# Mutating a minibinder against an OB domain-containing protein

The target is an OB domain-containing protein: MVNEVKYQDFAYNIGKVVKIRGKVAKEIWQHMTTIINSHDNMEYFDMEENYQIVVYSKDLISRSGTVELTGELIKIEGKHKNPKSKIHDDFYEFQLIVDSWKEVEID

The starting binder, which is the first template: QEYYVVYPWPPLGNEEDILEWIEEMAKIKDSLIAVVKTVIKVLENLRDNGYITEEEYEEYVKKFFELISQ

Every structure and binding outcome here is predicted by computation, and none has been measured.

## 1. Y7->N + K37->Y

Binder loop residue Y7 rests on target M32 and F91, while K37 in helix 2 forms a salt bridge with target D40 and a hydrogen bond with N41. What happens when both change?

The variant ranks far worse, and no reliable binding pose emerges. Losing the aromatic packing, the charge pair or both could be responsible.

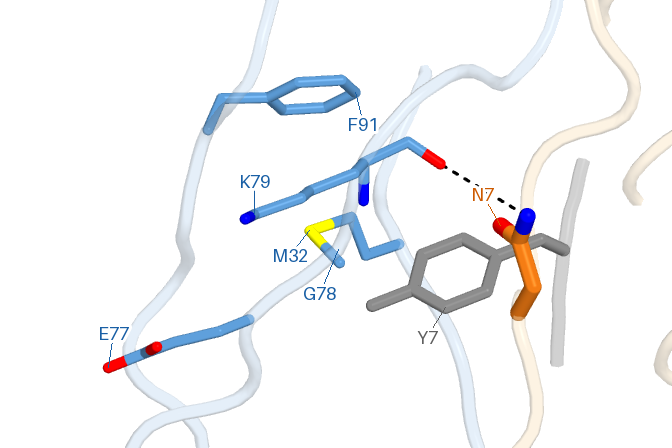
Y7->N near target M32, K79 and F91, with the old side chain gray, the new one orange and target residues blue. Only one of the repeated predictions is pictured each time, with dashes for its possible hydrogen bonds; the text follows the consensus of the predictions, so the two can differ.

## 2. Y3->I + K37->E

Binder Y3 lies against target T34, I36 and I76, and K37 pairs with target D40. How do a smaller hydrophobe and a reversed charge fare?

They are predicted to be strongly deleterious. The binder cannot be placed with confidence. Glutamate may repel D40, though removing the tyrosine ring could also matter.

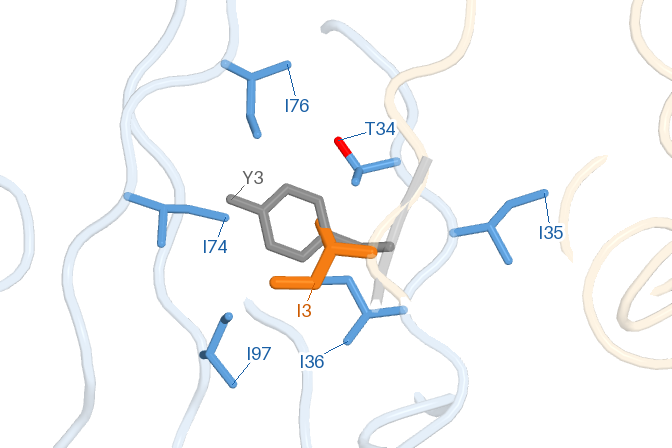
Y3->I beside target T34, I36, I74 and I76.

## 3. L12->S + A34->I

Binder loop residue L12 contacts target Q30, while A34 in helix 2 only grazes target I35, I36, N37 and D40. What comes of shrinking one and enlarging the other?

This pair ranks worse. S12 makes no lasting contact, and I34 meets target T33, T34 and I35 in an altered pose. The added bulk may displace the binder just as its loop loses a support.

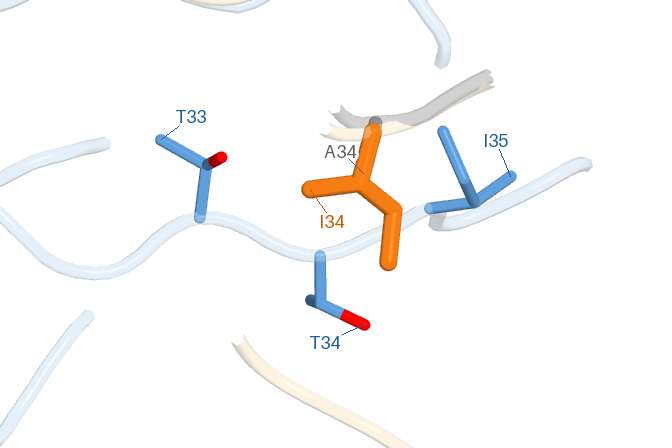
A34->I near target T33, T34 and I35, with the old binder overlaid on the new pose.

## 4. P10->M

In the binder loop, the backbone of P10 hydrogen-bonds to target Q30. What does methionine do here?

It ranks better, and this variant becomes the template. M10 keeps that bond, adds a backbone-to-backbone bond with target H31 and reaches target Y44. Binder W21 also gains a hydrogen bond to target T33. Methionine has the backbone NH that proline lacks, plus a longer nonpolar side chain, and both plausibly help.

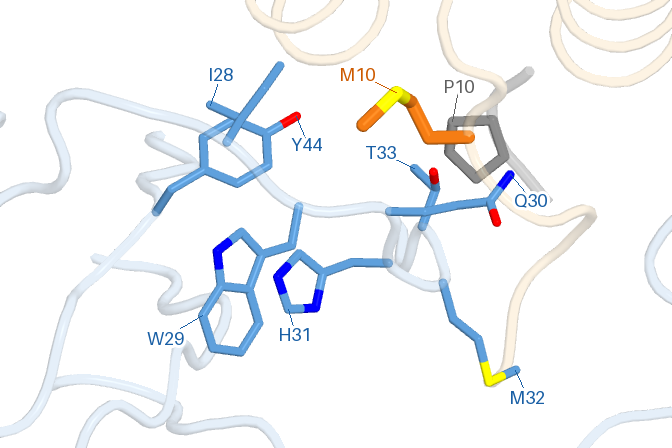
P10->M among target Q30, H31 and Y44.

## 5. K41->V + L46->Q

On binder helix 2, K41 lies against target M42 and forms a salt bridge with E43, while L46 brushes target I28. Does replacing them matter?

The result is predicted to be neutral, so the template stays. V41 loses the salt bridge and scarcely reaches M42, and Q46 remains peripheral. The bridge seems dispensable in this setting, unless Q46 offsets its loss.

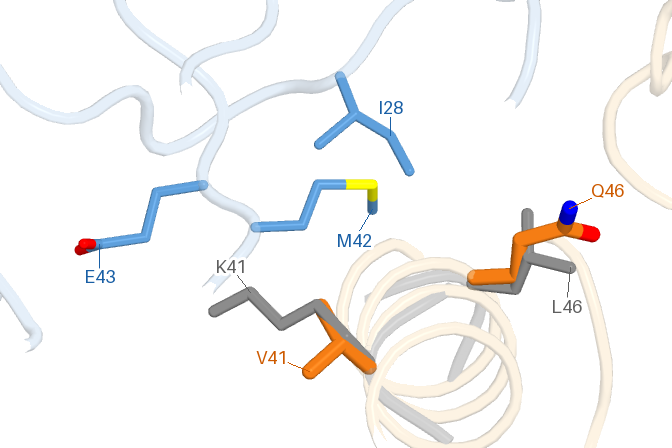
K41->V + L46->Q facing target I28, M42 and E43.

## 6. T38->N + N45->L

Along the same helix, binder T38 touches target I35, and N45 touches target I28 and Y44. How does this double mutation rank?

It ranks better, and both mutations are carried forward. N38 keeps the I35 contact and hydrogen-bonds to the backbone of target T34. L45 offers I28 and Y44 a nonpolar surface, and binder M10 gains contacts with target M32, T33 and M42. Either the new bond or the hydrophobic packing could explain the gain.

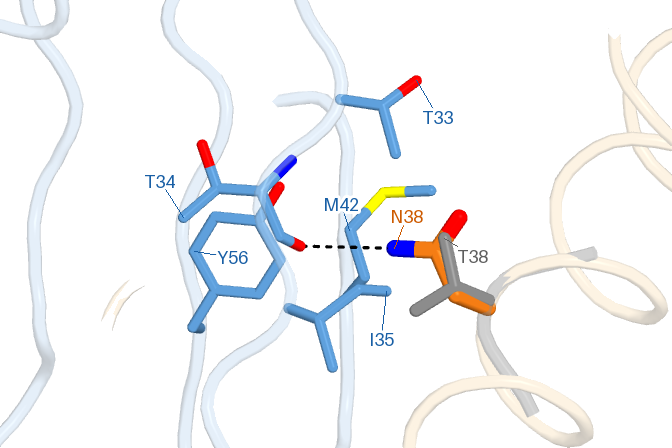
T38->N beside target T34, I35 and M42.

## 7. L45->W

Binder L45 now sits against target I28 and Y44. What is the effect of a large aromatic ring there?

The prediction is strongly deleterious. W45 retains I28 but loses Y44, and binder M10 comes away from target M32, T33 and M42. The rigid indole probably fits this site poorly.

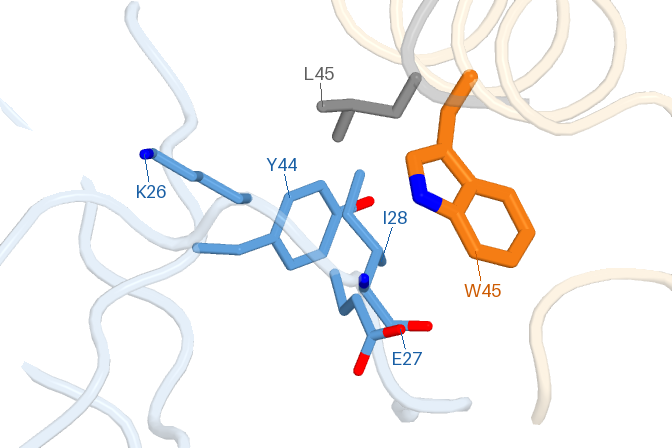
L45->W near target I28 and Y44.

## 8. V35->L + K37->Q

In helix 2, binder V35 contacts target I35, and K37 engages target D40 and N41. What follows from more bulk at one and no charge at the other?

The variant falls far below the template and has no dependable pose. This echoes variants 1 and 2, suggesting that the K37 charge matters. Each carries a second mutation, however, and crowding by L35 is also possible.

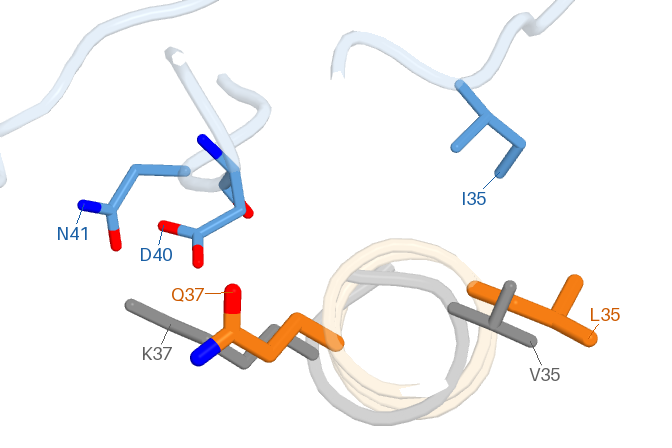
V35->L + K37->Q opposite target I35, D40 and N41.

## 9. E2->Q

Near the binder's N terminus, E2 skims target I35, I36 and N37. What does removing its charge do?

The ranking hardly moves, and the template is retained. Q2 makes only glancing contact with target I36 and S38, so this position probably contributes little.

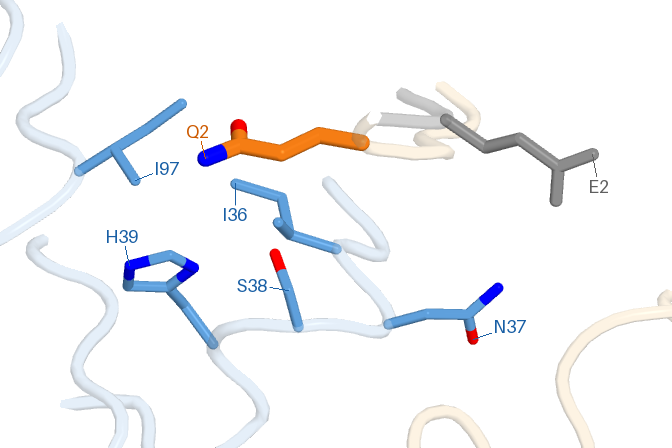
E2->Q near target I36, N37 and S38.

## 10. W9->F + N49->S

Binder loop residue W9 leans on target Q30 and K81, and N49 in helix 2 hydrogen-bonds to the backbone of target K26. How do smaller relatives compare?

Together they rank worse. S49 preserves the bond, while F9 contacts target Q30 and M32, leaving K81 to binder Y7. Binder M10 loses its packing against target M32, T33 and M42. A rearranged loop may be the cost, but neither mutation is tested alone.

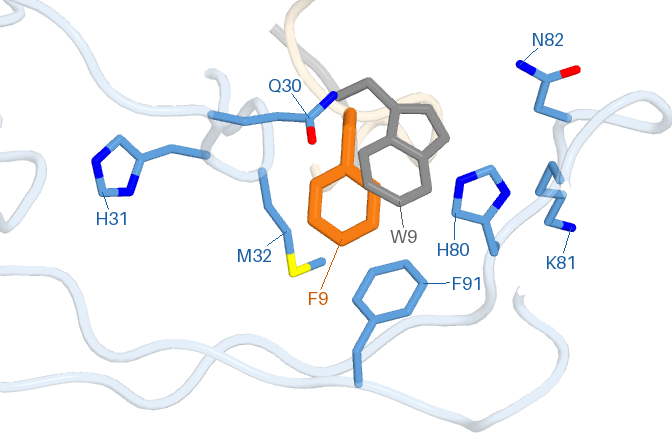
W9->F among target Q30, M32 and K81.

## 11. Y7->H + K41->R

In this template, binder Y7 touches target H80, and K41 engages target M42 and E43. What happens with a different ring and a different cation?

The prediction is neutral, and neither is adopted. R41 reproduces the lysine's contacts, while H7 lies against target E77 and G78 and bonds to the E77 backbone. Binder M10 sheds the same contacts as in variants 7 and 10, so that loss alone need not lower the ranking.

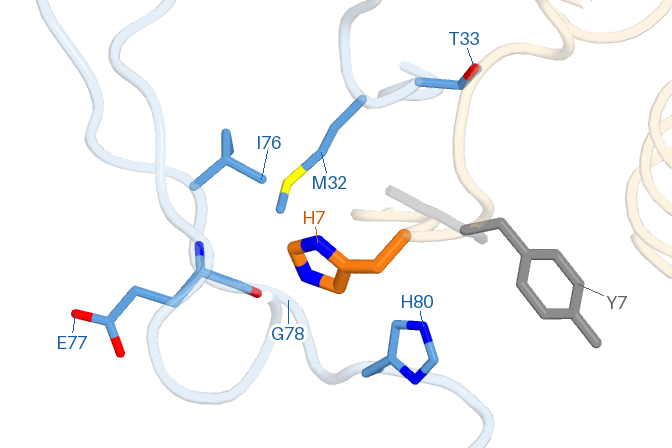
Y7->H beside target E77, G78 and H80.

## 12. M25->I + L45->R

Binder M25 in helix 1 contacts target T33 and I35, while L45 covers target I28 and Y44. How do a branched hydrophobe and a long cation fare?

They are predicted to be beneficial and enter the template. R45 keeps both contacts, hydrogen-bonds to the backbone of target A25 and K26, and forms a salt bridge with target E43. Binder I25 retains only I35, and binder N49 gains a bond to the target I28 backbone. Arginine's flexible stem and charged tip seem suited to this mixed surface, although I25 may share the credit.

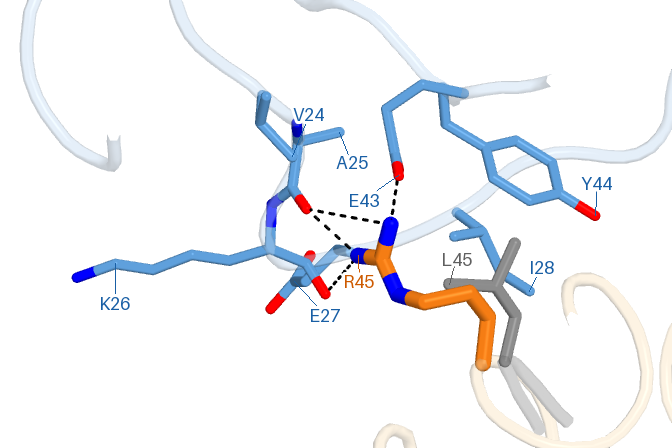
L45->R among target A25, K26, I28, E43 and Y44.

## 13. N38->F + R45->W

Binder N38 bonds to the target T34 backbone and touches I35 and M42, while R45 engages target A25, K26, I28, E43 and Y44. What if both become aromatic?

The variant ranks far worse, with no trustworthy pose. Bulky rings probably cannot replace these polar interactions. Tryptophan is already deleterious at position 45 in variant 7, so the effect of F38 remains unclear.

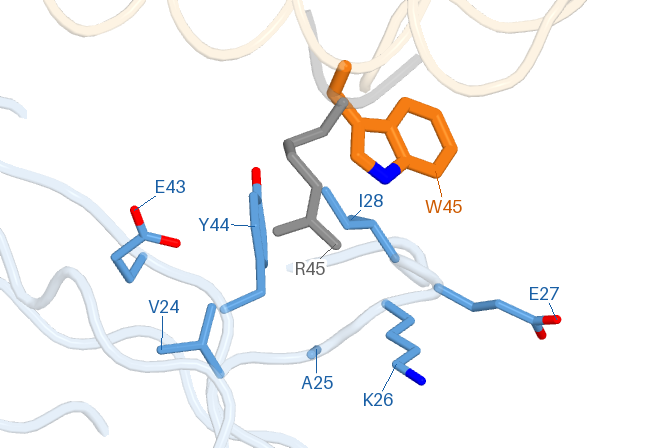
R45->W near target K26, I28, E43 and Y44.

## 14. N49->K

Binder N49 hydrogen-bonds to the backbone of target K26 and I28, on either side of acidic E27. What does lysine do here?

This single mutation is predicted to be strongly deleterious. K49 forms a salt bridge with E27 but gives up both backbone bonds. Hydrogen bonds from binder R45 to target K26 and from binder S31 to target N37 also disappear. The new charge pair apparently cannot repay those losses.

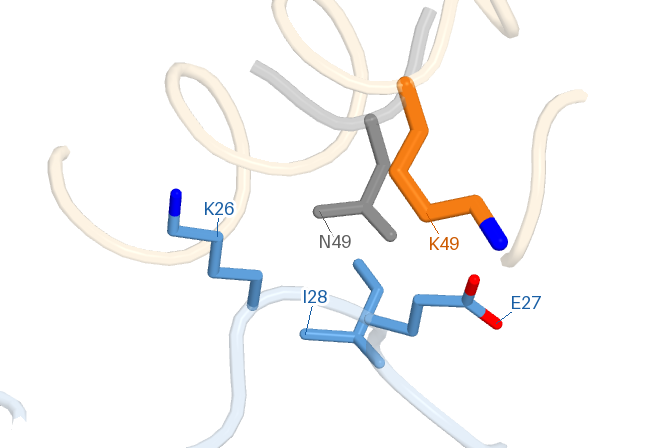
N49->K beside target K26, E27 and I28.

## 15. K41->M

Binder K41 lies across target M42 and E43 and pairs with the latter's charge. How does an uncharged chain of similar length compare?

Methionine ranks worse. It keeps M42, which binder V42 now touches too, but loses E43. The missing salt bridge is a possible cause, yet variant 5 tolerates that loss. Its value may depend on the surrounding sequence, which the contacts alone do not settle.

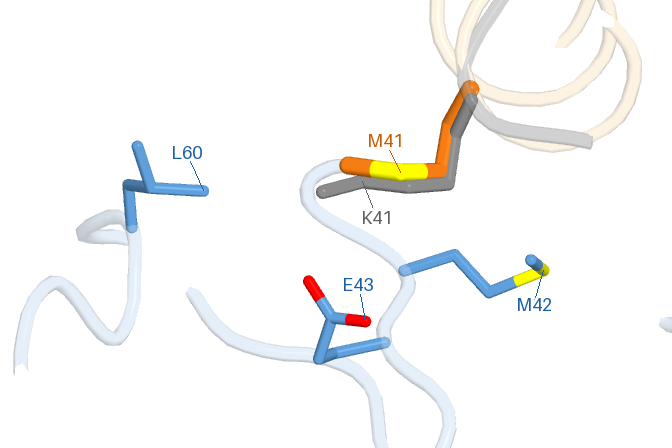
K41->M facing target M42, E43 and L60.

## 16. M10->D + R45->I

Binder M10 bonds through its backbone to target Q30 and H31 and rests against H31, T33 and M42. Binder R45 reaches target A25, K26, I28, E43 and Y44. What results from replacing both?

The variant ranks far worse. D10 only grazes Q30, and binder W9 leaves target Q30, H31 and M32 for I28. I45 keeps I28 and Y44 but none of arginine's polar bonds. A carboxylate probably suits methionine's site poorly, and both mutations may contribute.

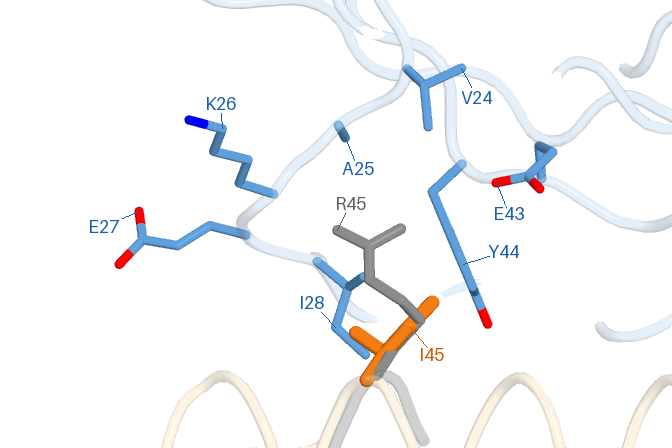
R45->I near target I28, E43 and Y44.

## What the target wants from a binder

The best design is variant 12: QEYYVVYPWMPLGNEEDILEWIEEIAKIKDSLIAVVKNVIKVLERLRDNGYITEEEYEEYVKKFFELISQ

It carries P10->M + M25->I + T38->N + N45->R, ranks far better than the start and has a confidently predicted interface.

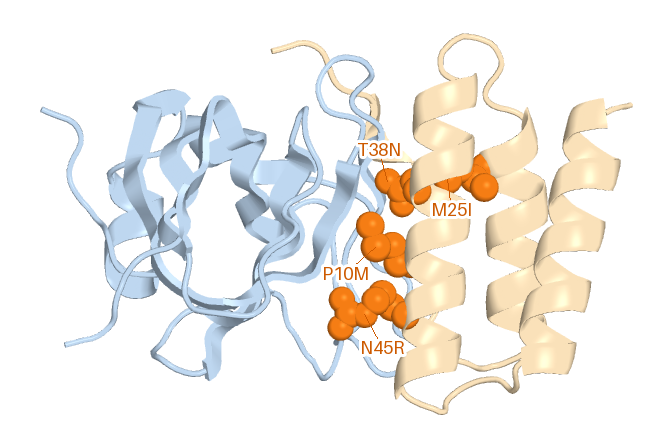
The whole final complex, with the target pale blue, the binder pale orange and side chains that differ from the start as orange spheres.

The predictions favor a binder strand whose Y4 and V6 backbones pair with target I35 and T33. Nonpolar side chains surround this pairing: binder Y3 and V5 meet target I76, and binder I25, I28 and V35 gather around target I35. In the binder loop, methionine is preferred to proline at position 10, and paired mutations suggest keeping W9 and L12.

On binder helix 2, the favored pattern is K37 facing target D40, lysine or arginine at 41 facing target E43, and R45 combining packing with polar bonds. Asparagines at 38 and 49 supply hydrogen bonds to the target backbone. Binder positions 2 and 46 appear more tolerant.

The predictions most clearly disfavor tryptophan at binder position 45 and lysine at 49, with a smaller penalty for methionine at 41. Replacing K37, enlarging A34 and placing aspartate at 10 also look unfavorable, though each is seen only alongside another mutation.